# A nanobody against a mycobacterial ANTAR domain-containing protein

The starting design was a nanobody (VHH) set against a largely helical surface of its target, an ANTAR domain-containing protein from Mycobacteriaceae. All structures and binding outcomes described here were computed predictions, and none was measured in an experiment.

Target sequence, possibly a single domain of the protein: MFHRSAGGRMRAEGVPPLDGRRALDLAEGILIGLRRCSVQQAFDELVTVARRHKVTVLAVASALVELATDAPAVPGHGLEVRAAVQVEWGQLLRSGGVPRLAAG

Starting nanobody: EVQLLESGGGLVQPGGSLRLSCAASGRTSDIVIGAWFRQAPGKERELVSEIGISSATKYADSVKGRFTISRDNSKNTLYLQMNSLKPEDTAVYYCNALTLHNFTLTDYWGQGTLVTVSS

Folding the sequences together gives this model.
């Protein structure tokens, strides 16, 4: 069980299912890595996307983590949210690699 | 729950300035975006400006360079400084707070304050 406490130390003992806090933290980390932005800016982006698509922040964060990790769809997860996240961040995720050069 | 109370609207001549204020009360620590919207007669409500936790701001193209959103967290108050006002800025201006609680986003709205820009 790995959870935050005062002081921020975490212990791993059998990783639990992705919960709201973990999904949010991972999604923020993904955005920070791709945009080189602050934690607060990553959080603002997640909130803005959730509002635009009228879904929860948990749904957006979870779908972003799934997309970034190439995870299979989870039963019960809305395909609509996954499609929205693909629209919002699919290109960013692809462009995070080596830029494509013209094929010779 | 969050309650929002706008003030500062009124009649002003073209080129003039107004400052709108929005006082928030209740569970104000849940607010993650503060925003101003406006609605002119016969038109849909539109976003004017917003400010997020990062203090990042967004503005409608029609107000960029003329309006400035800001907030004072110690007073739980959101501001909109409106300069170089034009007749097309005439509208009811609404304060909006977007809250996050248990990963659910909820919008709260003030009652609106009328801004009239006329000769």
């Amino acid at each position: 069980m790995f959870h935050r406490s005062a002081g921020g130390r975490m212990r791993a003992e059998g990783v639990p299912p992705l919960d709201g806090r973990r999904a949010l933290d991972l999604a923020e980390g993904i955005l920070i890595g791709l945009r080189r932005c602050s934690v607060q800016q990553a959080f603002d982006e997640l909130v803005t996307v959730a509002r635009r698509h009228k879904v929860t922040v948990l749904a957006v964060a979870s779908a972003l983590v799934e997309l970034a990790t190439d995870a299979p769809a989870v039963p019960g997860h809305g395909l609509e949210v996954r499609a929205a996240v693909q629209v919002e961040w699919g290109q960013l995720l692809r462009s995070g690699g080596v830029p494509r050069l013209a094929a010779g | 729950e969050v309650q929002l109370l706008e003030s500062g609207g009124g009649l002003v001549q073209p080129g003039g300035s107004l400052r709108l204020s929005c006082a928030a009360s209740g569970r104000t620590s849940d607010i993650v975006i503060g925003a101003w919207f406006r609605q002119a007669p016969g038109k849909e409500r539109e976003l004017v400006s917003e400010i997020g936790i990062s203090s990042a701001t967004k503005y409608a193209d029609s107000v960029k360079g003329r309006f400035t959103i800001s907030r004072d967290n110690s007073k739980n108050t959101l501001y909109l400084q409106m300069n170089s006002l034009k007749p097309e800025d005439t509208a009811v201006y609404y304060c909006n707070a977007l809250t996050l609680h248990n990963f659910t986003l909820t919008d709260y709205w003030g009652q609106g304050t009328l801004v009239t820009v006329s000769s």

Residues are numbered sequentially along each chain, without an antibody numbering scheme. In the binder's CDR1, Val32 lay against target Phe43 and Val47, and Ile33 also met Val47. In CDR2, Ile53 covered target Gln40 and Phe43, Ser54 lay against Gln40 and Gln41, and both hydrogen-bonded to Asp44. Binder Glu50 formed a salt bridge with target Arg51, while binder Lys58 sat near the like charge of target Arg52.

In CDR3, Leu98, Leu100 and Leu105 spread over target Phe43, Ala50, Arg51 and Val57. Binder Phe103 rested on target Gly20 and Leu58, its backbone hydrogen-bonded to that of Val57.

## Round 1: V32F and E50Y

With V32F and E50Y in the binder, predicted affinity decreased sharply, and the variant could not be placed reliably on the target. Tyrosine removed the charge that had paired with target Arg51, and phenylalanine may have crowded target Phe43 and Val47. The starting nanobody remained the working design.

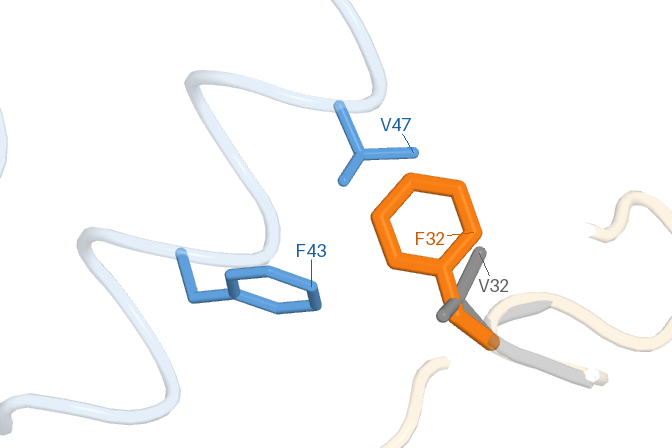
V32F laid onto the earlier pose, with the old side chain gray, the new one orange, and target Phe43 and Val47 blue. These views use one predicted model apiece and draw its polar contacts as dashes; only those that persist from model to model count as bonds in the text.

## Round 2: I53F and F103Y

The substitutions I53F and F103Y were predicted to boost binding, and both entered the working design. Binder Phe53 kept isoleucine's contacts, perhaps with a better fit against the ring of target Phe43. Binder Tyr103 preserved phenylalanine's contacts and added a hydrogen bond to the backbone of target Arg21. Binder Lys58 also no longer lay near target Arg52. Neither substitution could be credited alone.

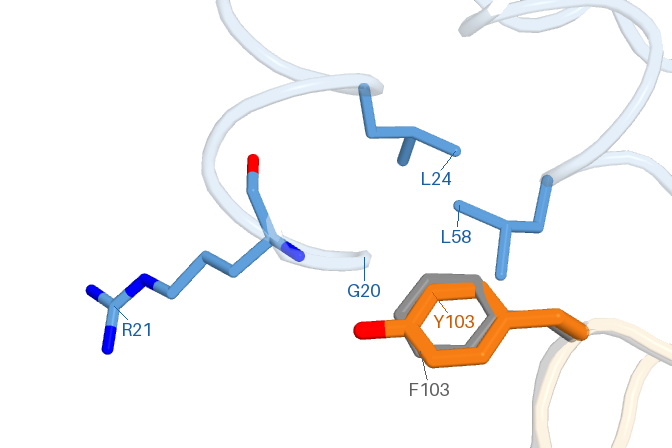
F103Y beside target Gly20, Arg21, Leu24 and Leu58.

## Round 3: S54A and Y103K

Predicted binding was far weaker with S54A and Y103K. No dependable pose emerged. Alanine lacked the hydroxyl through which binder Ser54 had bonded to target Asp44, and a flexible, charged lysine was probably a poor replacement for the ring on target Gly20 and Leu58.

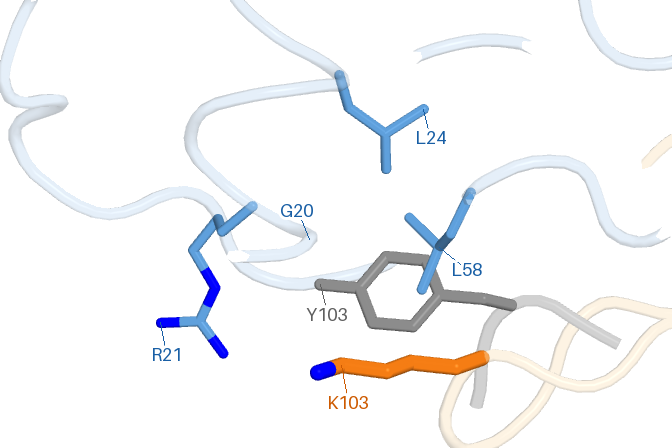
Y103K with target Gly20, Arg21, Leu24 and Leu58.

## Round 4: S54R and L98I

The variant carrying S54R and L98I was expected to be a much weaker binder, and its position on the target was uncertain. Although arginine could in principle pair with target Asp44, it may have been too long for serine's site. Isoleucine's different branching could also have disturbed the contact of binder Leu98 with target Arg51.

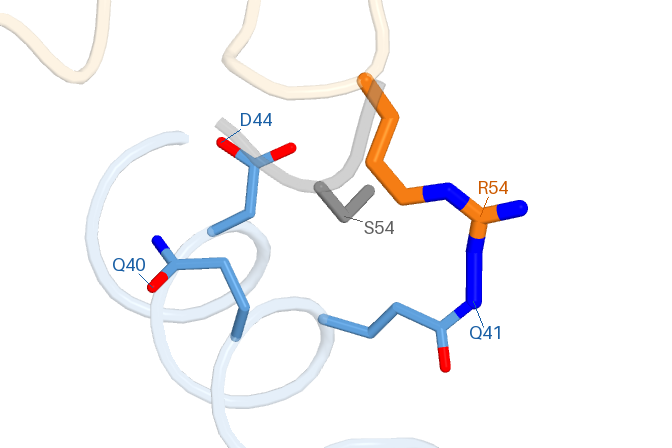
S54R near target Gln40, Gln41 and Asp44.

## Round 5: L98Y and Y103N

Together, L98Y and Y103N were predicted to diminish binding greatly. Binder Asn103 retained contact with target Val57 and Leu58 but lost Gly20 and Arg21, suggesting that it was too short to stand in for the ring. Binder Tyr98 still lay against target Arg51, yet that arginine lost the working design's hydrogen bond from Asn96 and salt bridge from Asp107. Binder Lys58 again approached target Arg52.

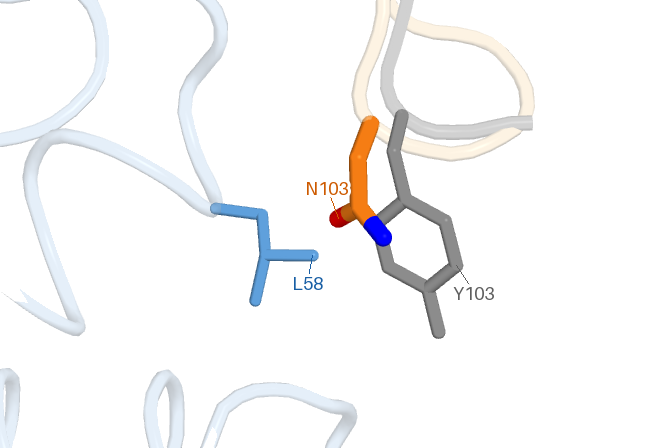
Y103N beside target Leu58, with the old binder laid onto the new pose.

## Round 6: I33L and L105Y

Introducing I33L and L105Y brought a large decrease in predicted affinity and left no trustworthy model of the complex. Binder Leu105 had nestled among target Val47, Ala50, Arg51 and Val57, where a bulky phenol may not have fitted. The change at binder position 33 could have further unsettled the packing around Val47.

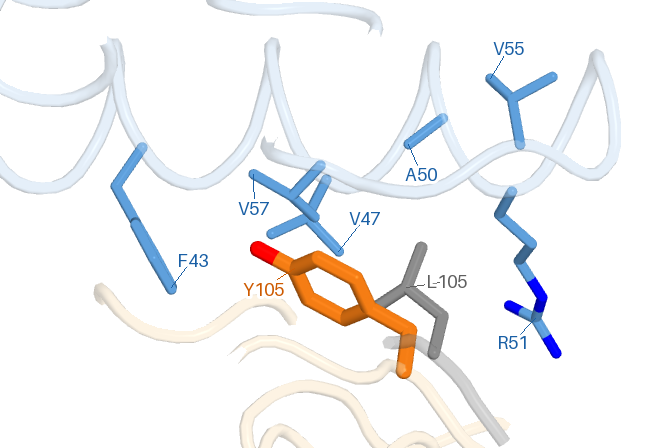
L105Y laid onto the earlier pose, among target Phe43, Val47, Ala50, Arg51, Val55 and Val57.

## Round 7: G52R and S54E

G52R with S54E made predicted binding much weaker. The binding mode was unresolved. Binder Gly52 had only grazed target Asp44, whereas Ser54 had hydrogen-bonded to it. Glutamate would have replaced that donor with a repelling negative charge, and arginine may have added crowding.

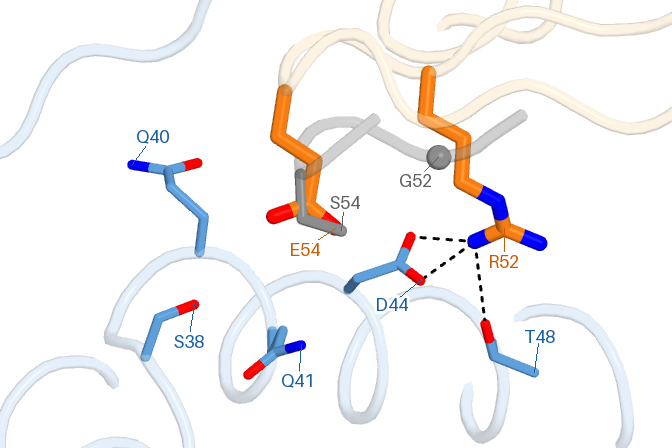
S54E and G52R near target Ser38, Gln40, Gln41, Asp44 and Thr48.

## Round 8: N96H and D107P

Predicted affinity was essentially unchanged by N96H and D107P, which were not kept. Both binder positions lost steady contact with the target, giving up the hydrogen bond and salt bridge to Arg51. Meanwhile binder Val32 gained contact with target Val47, and binder Lys58 came near the like charge of Arg51. The lost polar links appeared dispensable, although the added packing may have offset a cost.

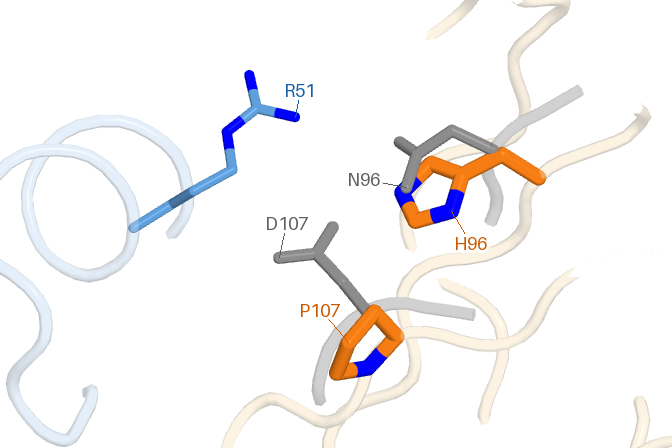
N96H and D107P with target Arg51.

## Round 9: K58L and L100Y

K58L and L100Y were expected to give a far weaker binder, for which no convincing pose was found. Binder Lys58 had made only glancing contact with target Thr48, while Leu100 had sat on target Phe43 and Val57. A larger, more polar side chain on that hydrophobic patch was the likelier cause, though it was not tested alone.

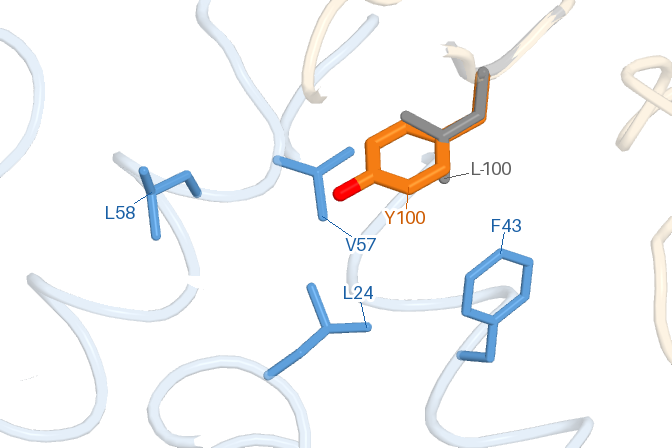
L100Y laid onto the earlier pose, with target Leu24, Phe43, Val57 and Leu58.

## Round 10: Y103E and L105F

After Y103E and L105F, predicted affinity decreased steeply, and the nanobody had no well-defined placement. Glutamate put a charge where a ring had covered target Gly20 and Leu58. Phenylalanine kept binder position 105 hydrophobic but may have been the wrong shape for the space between target Val47 and Val57.

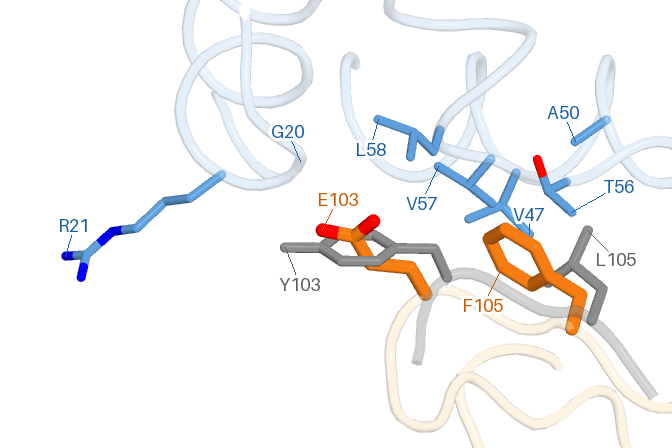
Y103E and L105F laid onto the earlier pose, with target Gly20, Arg21, Val47, Ala50, Thr56, Val57 and Leu58.

## Round 11: G34M and Y103F

G34M and the reversion Y103F left predicted binding about the same, and the working design stood. Binder Met34, like the glycine before it, made no lasting target contact. Binder Phe103 lost the hydrogen bond to target Arg21 but kept the other contacts, which suggested that the ring mattered more than its hydroxyl.

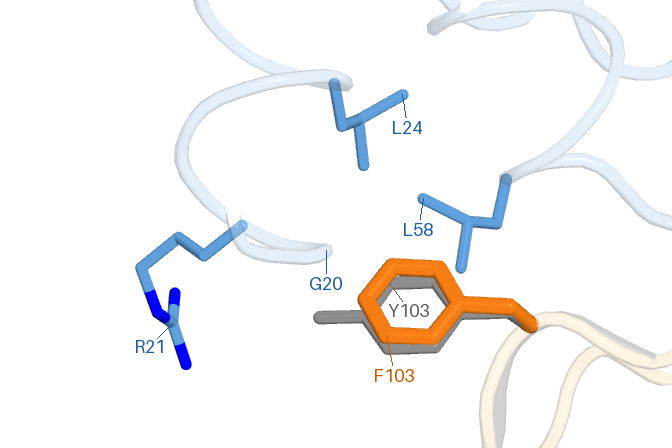
Y103F beside target Gly20, Arg21, Leu24 and Leu58.

## Round 12: G52L and T104S

With G52L and T104S, predicted affinity increased greatly, and both were carried into the working design. Binder Leu52 lay against target Asp44, which glycine had scarcely reached, while binder Ser104 merely brushed target Thr56, as threonine had. The added packing was the more plausible source of the gain, although the pair was never separated. The links from binder Asn96 and Asp107 to target Arg51 disappeared, again suggesting that they were optional.

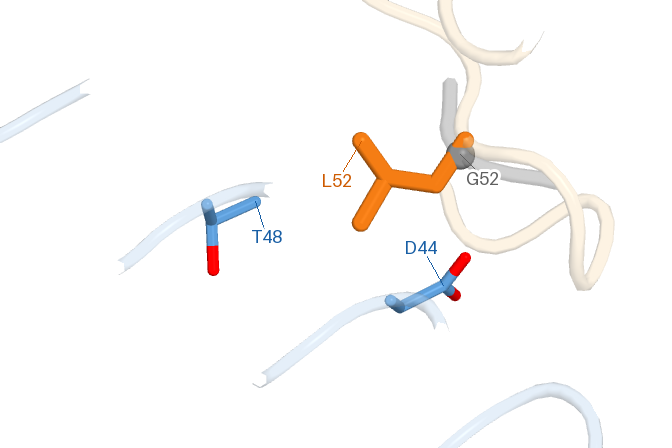
G52L beside target Asp44 and Thr48.

## Round 13: F53N and S104Y

F53N and S104Y were predicted to diminish binding severely. In a shifted pose, binder Asn53 kept target Phe43 and the backbone bond to Asp44 but lost Gln40. Binder Tyr104 settled against target Thr56, while Leu105 parted from target Val47. The new contact apparently did not make up for the lost packing.

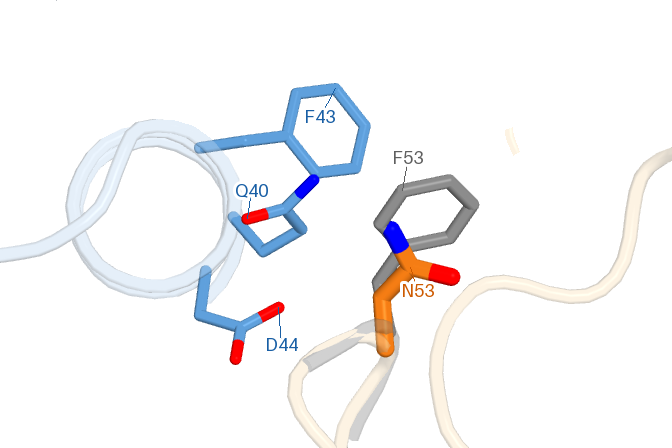
F53N with target Gln40, Phe43 and Asp44.

## Round 14: E50S and F53S

A much weaker binder was expected from E50S and F53S, and the complex could not be modelled with confidence. Small, neutral serines could supply neither the salt bridge to target Arg51 nor a broad surface over target Gln40 and Phe43. Either loss may have been responsible.

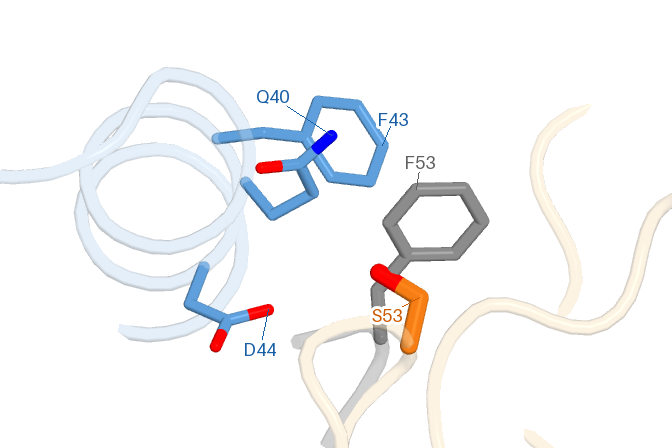
F53S laid onto the earlier pose, with target Gln40, Phe43 and Asp44.

## Round 15: F53A and L105F

Combining F53A with L105F gave far weaker predicted binding and no reliable pose. Alanine stripped away the ring that had met target Gln40 and Phe43, while phenylalanine may again have overfilled the site of binder Leu105.

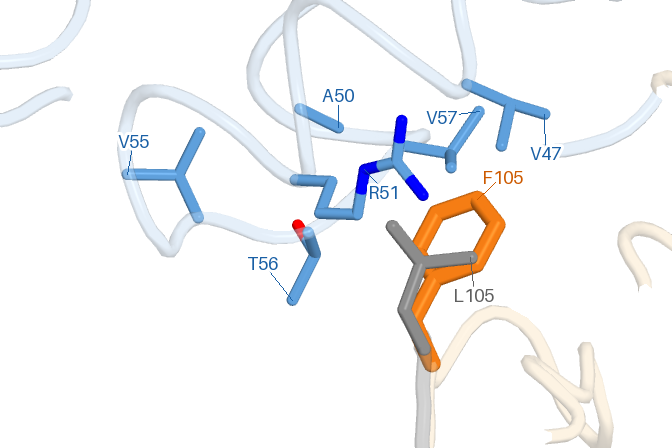
L105F laid onto the earlier pose, among target Val47, Ala50, Arg51, Val55, Thr56 and Val57.

## Round 16: L100Y and Y103L

L100Y and Y103L decreased predicted affinity by a wide margin. The pose moved: binder Tyr100 met target Leu24 in place of Phe43 and Val57, and binder Leu103 rested on target Arg21 without tyrosine's hydrogen bonds. Binder Leu98 picked up target Val47, but Leu105 lost Val47, Ala50 and Arg51. Exchanging the aromatic and aliphatic side chains seemed to unseat CDR3.

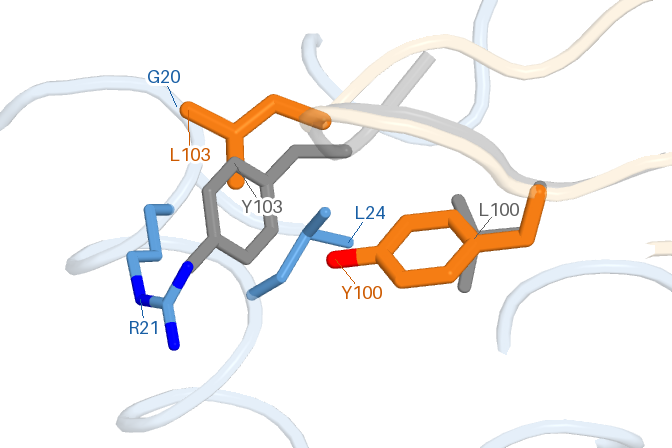
Y103L and L100Y near target Gly20, Arg21 and Leu24, with the old binder laid onto the new pose.

## Round 17: S54I and L105E

Binding was predicted to be far weaker with S54I and L105E, and the pose was left in doubt. Each substitution appeared to oppose the local chemistry. Isoleucine offered no side-chain donor to target Asp44, and glutamate brought charge to target Val47, Ala50 and Val57, a cost that nearby Arg51 may not have offset.

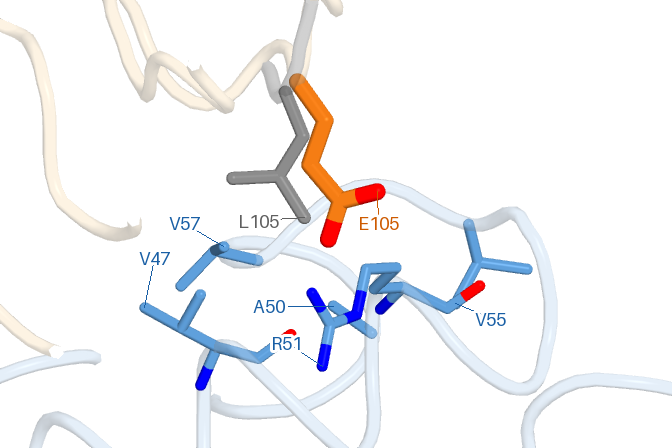
L105E laid onto the earlier pose, among target Val47, Ala50, Arg51, Val55 and Val57.

## Round 18: F53K and S54Y

The nanobody with F53K and S54Y was expected to be a much weaker binder and found no clear seat on the target. Lysine replaced the ring beside target Phe43 with a charged chain. Tyrosine retained a hydroxyl, but probably held it too far out to reproduce serine's bond to target Asp44.

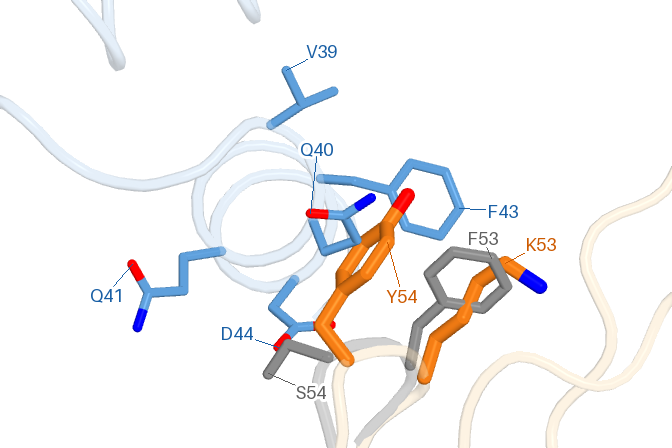
S54Y and F53K laid onto the earlier pose, with target Val39, Gln40, Gln41, Phe43 and Asp44.

## The final design and what the target wants

The best design came from round 12 and carried G52L, I53F, F103Y and T104S. Its predicted binding was far stronger than that of the starting nanobody, and its interface was modelled with confidence.

Final sequence: EVQLLESGGGLVQPGGSLRLSCAASGRTSDIVIGAWFRQAPGKERELVSEILFSSATKYADSVKGRFTISRDNSKNTLYLQMNSLKPEDTAVYYCNALTLHNYSLTDYWGQGTLVTVSS

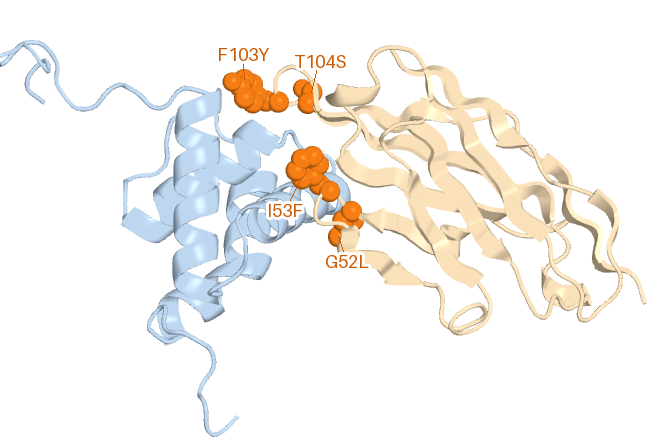
The final complex, with the target pale blue, the binder pale orange, and side chains that differ from the start as orange spheres.

Because substitutions came in pairs, the preferences of single positions remained inferences. In the binder's CDR2, the predictions favored leucine at 52 against target Asp44, a large hydrophobic residue such as phenylalanine at 53 over Gln40 and Phe43, and a small hydrogen-bond donor, serine, at 54. Every improved design also kept binder Glu50 paired with target Arg51, and Val32 and Ile33 at the target's Phe43 and Val47 patch.

In CDR3, the predictions favored leucines at 98, 100 and 105, with tyrosine or phenylalanine at 103 covering target Gly20 and Leu58 while its backbone bonded to Val57. Polar links from binder positions 96 and 107 appeared unnecessary. The binder changes to avoid were aromatic rings in place of those CDR3 leucines, charge at 105, small or polar residues at 53, replacement of Ser54, and loss of the ring at 103.